Scientist: How does a nanobody grip a surface that mixes greasy helical side chains, charged groups and a glycine-rich stretch? Covering hydrocarbon pays, but stripping water from a charge costs. The target is UPF0178 protein PP_5221, or possibly one domain of it.

Target sequence: MRVWIDADACPKAAKDLIVKFALKRKFEVVMVAGQAVAKPAFAIVRLIVVPSGMDAADDYIVEHAVPGELVICSDVPLADRLVKKGVAALDPRGREFDERNMGDRLAARNLFTELREQGQVGGGQAAYGEREKQAFANALDRIIARLSKG

Starting nanobody: DVQLVESGGGLVHPGGSLRLSCAASGRTGSLVGWGWFRQAPGKDREFVAAIILIFGDTYYADSVQGRFTISRDNDKNSVYLQMNSLKPEDTAVYYCAAYLADRSSRDGAIITYWGRGTQVTVSS

Backbone model:
């Protein structure tokens, strides 16, 4: 079982938690990036650098991730593609994507875009602190346990 | 269909505070966000604040940043606007907006419902 990370879009704190879980639970981590980035020096952590191009990292993940695996992503269109092929998807704030909530997640993203286009938003996102890290850790633990039983 | 009921408006002196409330009833299962807007006489309706319910992200117009706070109570299907350090230029009718996902489509379309408004008057 593998866990995939879009390394360019994932908070460092979330990446650190994933690696910590991987060392404890003994699963492979595959980091995918558009250009070379630092990776943890562990055999179970791999870095794949994809050729440049629009959404090349997303396309690589969708092409290679299979049912029974997990992708950590915050991009709603990417998560939609993954869920449609039966691949688990979790955002760094601890919310698992599924078919039933995908429409609402897309609507929420579109609402943000609409408000931004009207000049309404100054760009403040909620902080990523200890509460968010704990929520992510709890969700990660639950999902890894679920996928390991299969 | 969703019905919105605002409350909490009134007359207050400059520097005072008010708390606006808006409760939604009806088919609220696809609610994805709330907004507050205001309209002063002779002016266009303008954005005040919004909250996107996924992760609780909040947004404010520059003119109210640091003075107004949007919050929600999901159990009561309600949104609030705490208004502190009120100024005469905050005088307006304040409108609640509820944003729902249009689940009849798969493209993330939004249906917006509006309240009738509540008057806020700030004067000495």

Colleague: All structures and binding effects here are predicted, not measured. Numbering runs sequentially along each chain, without an antibody scheme.

Scientist: Take S30G, in CDR1. The binder's Ser30 only grazes target Asp104.

Colleague: The swap is predicted to be harmless but no help. Glycine grazes the same residue, so the hydroxyl probably contributes little. The starting design remains the baseline.

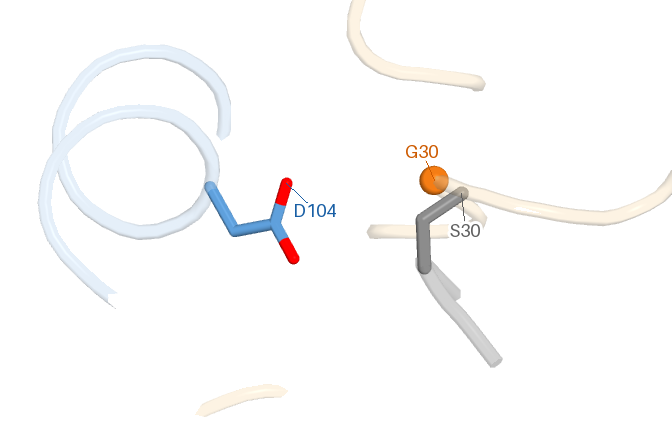
S30G beside target Asp104, with the old side chain gray, the new one orange and target residues blue. Each close-up shows one of several predicted models, with close polar atoms joined by dashes; some don't hold up in repeat predictions, and the text doesn't count them.

Scientist: What about D57E? Asp57, in the binder's CDR2, brushes target Ala126.

Colleague: Predicted affinity is about the same. The longer acid finds no new partner, and the baseline stays.

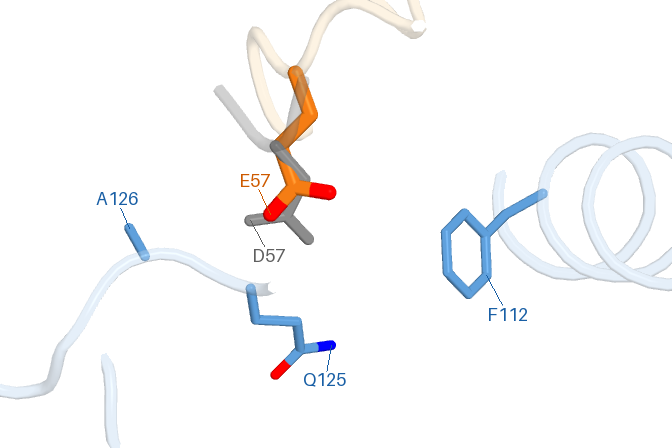
D57E with target Phe112, Gln125 and Ala126.

Scientist: And Y59Q/I110L? Binder Tyr59 lies against target Phe112 and Val121, and Ile110, in CDR3, against target Ala107.

Colleague: The modelled interface holds level, so neither is kept. Gln59 and the binder's framework Phe47 meet target Leu115, while Leu110 adds target Leu111. Gains may offset losses.

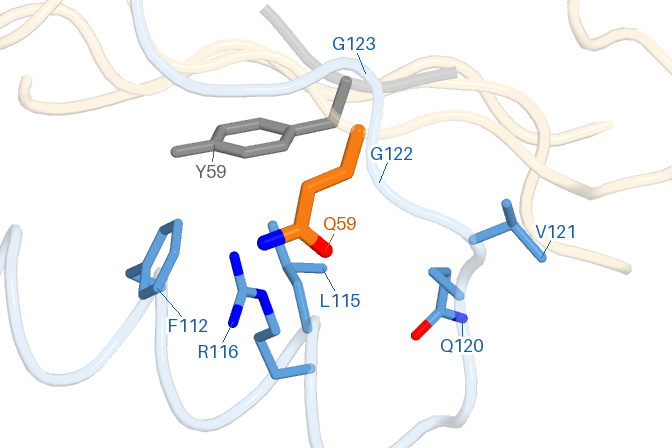
Y59Q with target Phe112, Leu115 and Val121.

Scientist: Suppose Y59D replaces that ring beside target Phe112 and Val121.

Colleague: That is predicted to diminish binding and is dropped. The pose is uncertain, but an acid would probably pay to shed water among those nonpolar groups.

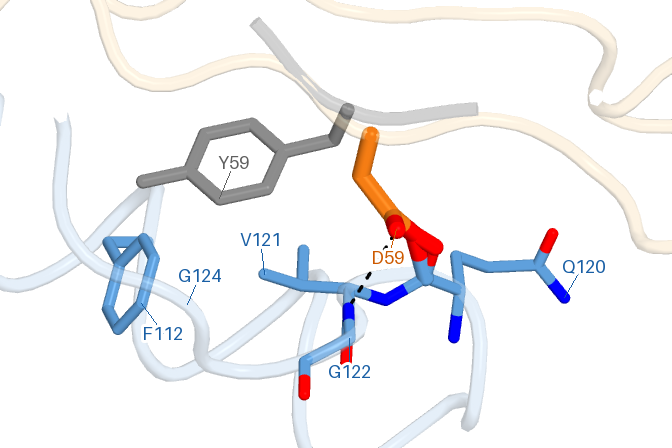
Y59D with target Phe112 and Val121.

Scientist: How does I52R fare? The binder's CDR2 Ile52 touches target Ala108 and Phe112.

Colleague: Predicted affinity is lower, with no reliable pose. A long, charged side chain plausibly suits this greasy patch poorly. Isoleucine stays.

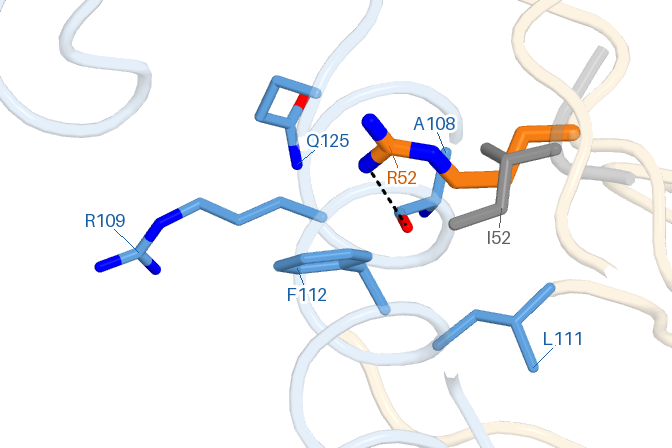
I52R with target Ala108, Leu111 and Phe112.

Scientist: Then V32Y, where the binder's CDR1 valine rests against target Asp104 and Ala107?

Colleague: The modelled interface deteriorates sharply, so valine stays. No dependable pose emerges, though the ring may be too bulky so near the helix.

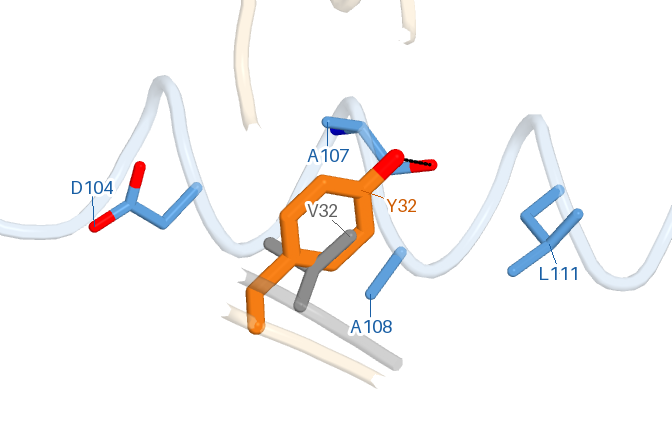
V32Y with target Asp104, Ala107 and Ala108.

Scientist: What does Y59V do, again giving up the ring against target Phe112 and Val121?

Colleague: It is predicted to boost binding and becomes the baseline. Val59 touches target Phe112, Leu115, Arg116 and Gly119. Binder Phe47 trades target Gln120 for Leu115 and Gln118, and binder Ile52 gains target Leu111, though Val32 loses target Ala107. A compact nonpolar group seems to settle here better than tyrosine or aspartate.

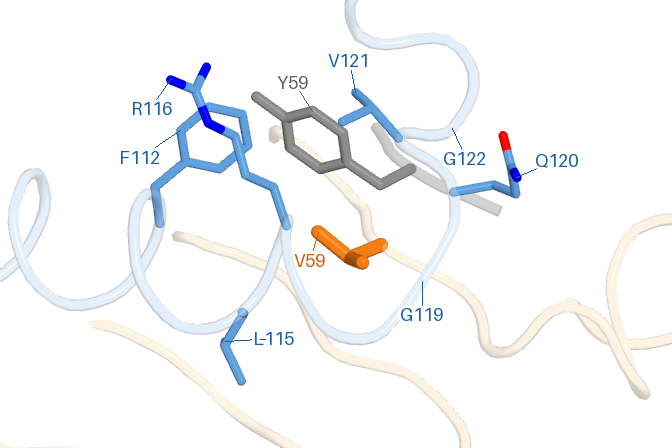
Y59V with target Phe112, Leu115, Arg116 and Gly119.

Scientist: Consider G33M/R106E. Binder Gly33 skims target Leu111. Arg106, in CDR3, forms a salt bridge with target Asp80 but sits near the target's positive Lys84.

Colleague: The pair is predicted to be very harmful and is discarded. Without a trustworthy pose, I can only suggest that methionine crowds the interface, that glutamate repels Asp80, or both.

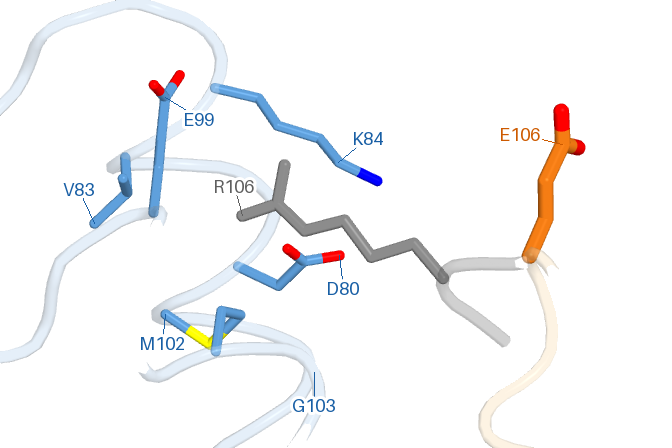
R106E with target Asp80, Lys84 and Glu99.

Scientist: And Y99W, enlarging the binder's CDR3 ring against target Leu111?

Colleague: Predicted affinity hardly moves, and tyrosine stays. Tryptophan also reaches target Leu115, while binder Phe55 shifts from target Arg95 to Ala108. Extra contact is no guarantee of a gain.

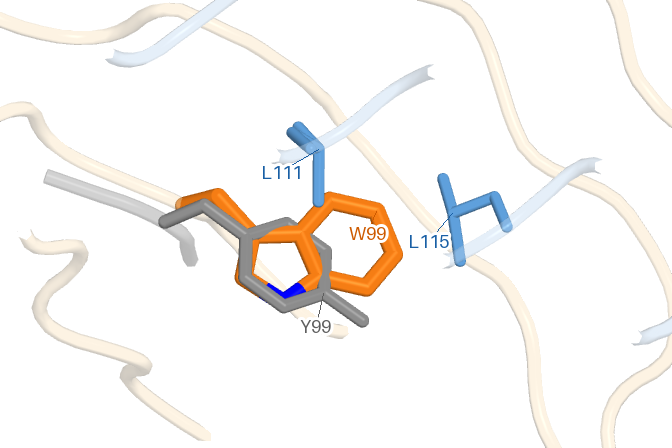
Y99W with target Leu111 and Leu115.

Scientist: Does A101G matter? That binder methyl leans on target Asp104.

Colleague: Its loss is predicted to be harmless, without displacing the baseline. Glycine makes only glancing contact, but binder Arg103 and Ile110 add packing against target Asp104 and Asn110, respectively, perhaps compensating.

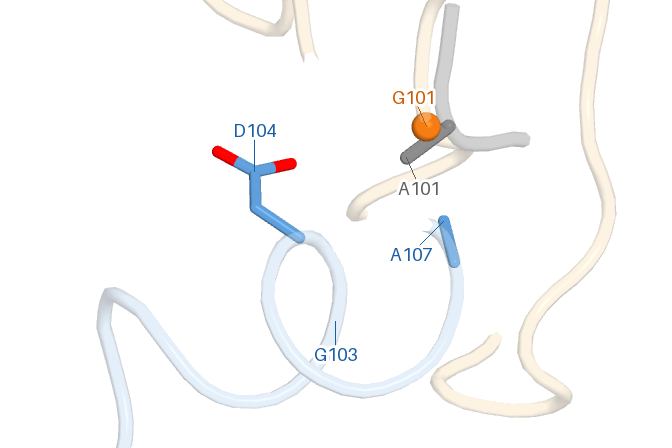
A101G with target Gly103, Asp104 and Ala107.

Scientist: What of F55L? The binder's CDR2 Phe55 lies along target Arg95.

Colleague: The modelled interface is no better or worse, so the swap is left behind. Leucine keeps that contact, suggesting it needs no aromatic ring.

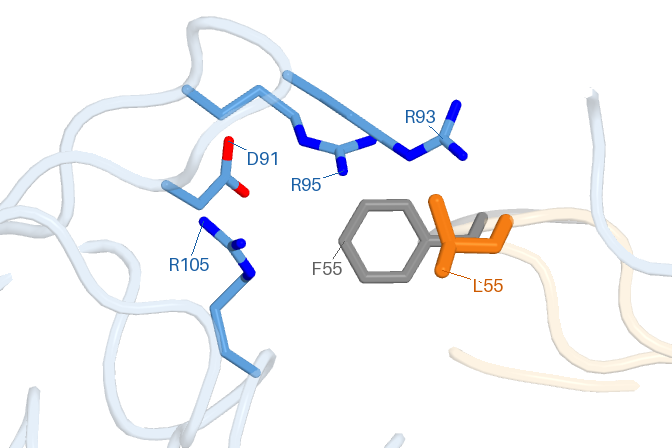
F55L with target Arg95 and Arg105.

Scientist: Now I54Y/G108F. Binder Ile54 touches target Arg105 and Ala108 and makes a backbone hydrogen bond to Arg95. Binder Gly108 makes one to target Asn110.

Colleague: Together they are predicted to diminish binding, and neither survives. The pose is unresolved; either ring might disturb a close backbone approach.

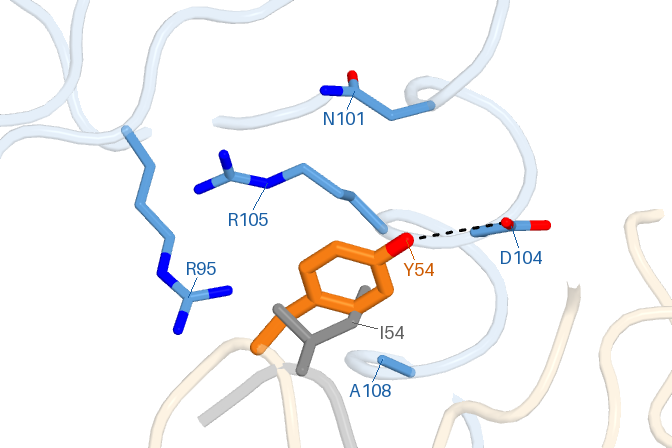
I54Y with target Arg95, Arg105 and Ala108.

Scientist: What happens with I52D? Binder Ile52 now contacts target Ala108, Leu111 and Phe112.

Colleague: Predicted affinity is much lower, with no credible pose, so isoleucine stays. Since both charges fare poorly, the likely problem is burying charge in place of hydrocarbon.

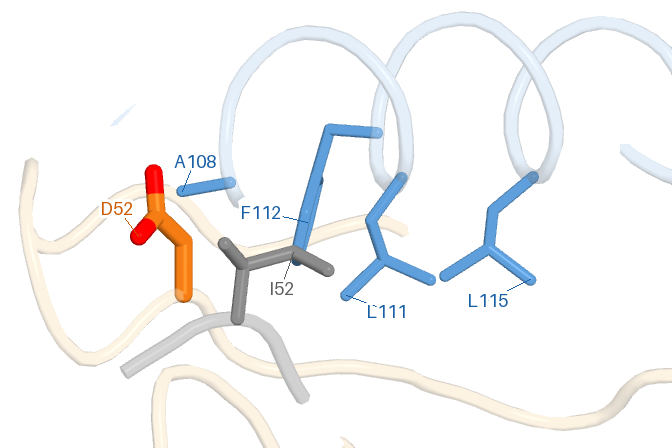
I52D with target Ala108, Leu111 and Phe112.

Scientist: How about D57Y/R103N? In this baseline, binder Asp57 touches target Phe112, and Arg103, in CDR3, forms a salt bridge with target Asp104.

Colleague: The modelled interface improves, and both enter the baseline. Tyr57 spans target Phe112 and Gly124, while Asn103 touches target Gly103 and hydrogen-bonds to Asp104. Binder Ile54 and Phe55 leave target Arg95, and Val59 loses target Phe112. A ring may suit Phe112 better than an acid does, but neither swap can claim the credit alone.

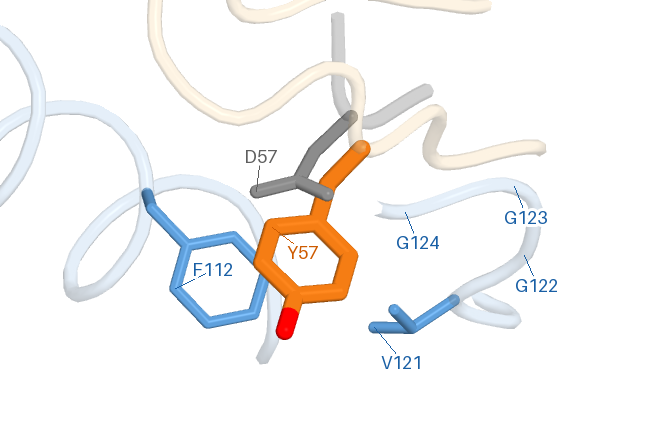
D57Y with target Phe112, Val121 and Gly124.

Scientist: And G56Q/R106I? Binder Gly56 shares a backbone hydrogen bond with target Gly124. Binder Arg106 now bridges to target Asp80 and Glu99 and lies against Lys84 and Met102.

Colleague: This pair is predicted to be harmful and is set aside. Gln56 merely brushes target Arg95 and Arg131, and Ile106 touches target Met102 and Gly103. Losing the backbone bond, the salt bridges or both could explain it.

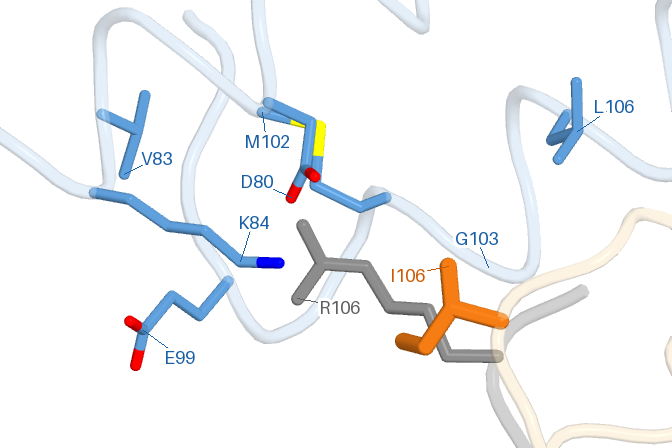
R106I with target Asp80, Glu99, Met102 and Gly103.

Scientist: What about F55D? Binder Phe55 now rests against target Ala108 and Arg109.

Colleague: Predicted affinity is higher, making this the baseline. Asp55 lies against target Gln125, and their backbones hydrogen-bond. Binder Ala50 gains target Leu115, while Ile52 and Ile54 lose target Ala108. No salt bridge appears, so the gain may come from CDR2 repositioning, with aspartate allowing a backbone pairing seen with neither phenylalanine nor leucine.

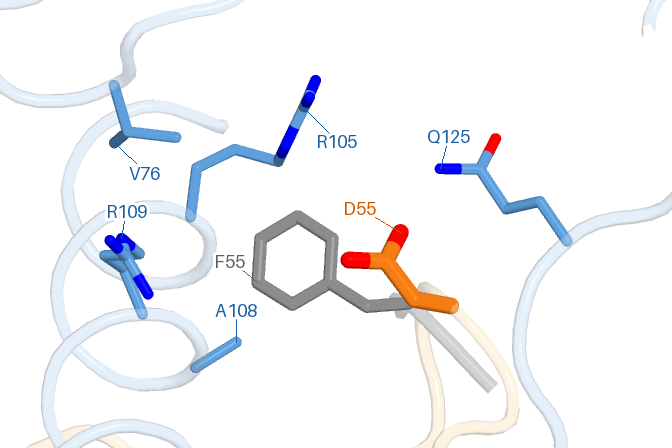
F55D with target Ala108, Arg109 and Gln125.

Scientist: Which design comes out best overall?

Colleague: The one carrying F55D/D57Y/Y59V/R103N. Its predicted binding is far better than the start's, with moderate confidence in the interface.

Final nanobody: DVQLVESGGGLVHPGGSLRLSCAASGRTGSLVGWGWFRQAPGKDREFVAAIILIDGYTVYADSVQGRFTISRDNDKNSVYLQMNSLKPEDTAVYYCAAYLADNSSRDGAIITYWGRGTQVTVSS

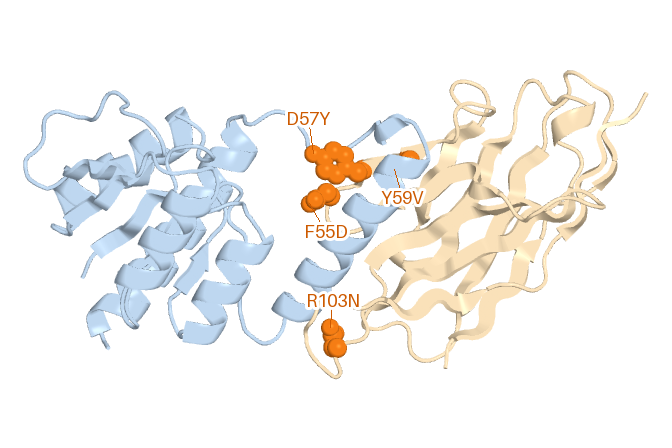
The final complex, with the target pale blue, the binder pale orange and side chains that differ from the start as orange spheres.

Scientist: So what does this target want from a binder?

Colleague: The predictions favor nonpolar cover for target Leu111, Phe112 and Leu115, supplied by binder Phe47, Ile52, Tyr57, Val59, Tyr99 and Ile110. Beside that patch, they favor backbone pairing: binder Asp55, Gly56, Thr58 and Tyr60 bond to target Gln125, Gly124, Gly122 and Gln120, respectively. In CDR3, the favored design offers Asn103 to target Asp104 and Arg106 to target Asp80 and Glu99, though neither is tested alone.

On the binder, they argue against charge at 52, an acid at 59 and a large ring at 32. Paired swaps suggest, less firmly, keeping Ile54, Arg106 and the glycines at 33, 56 and 108.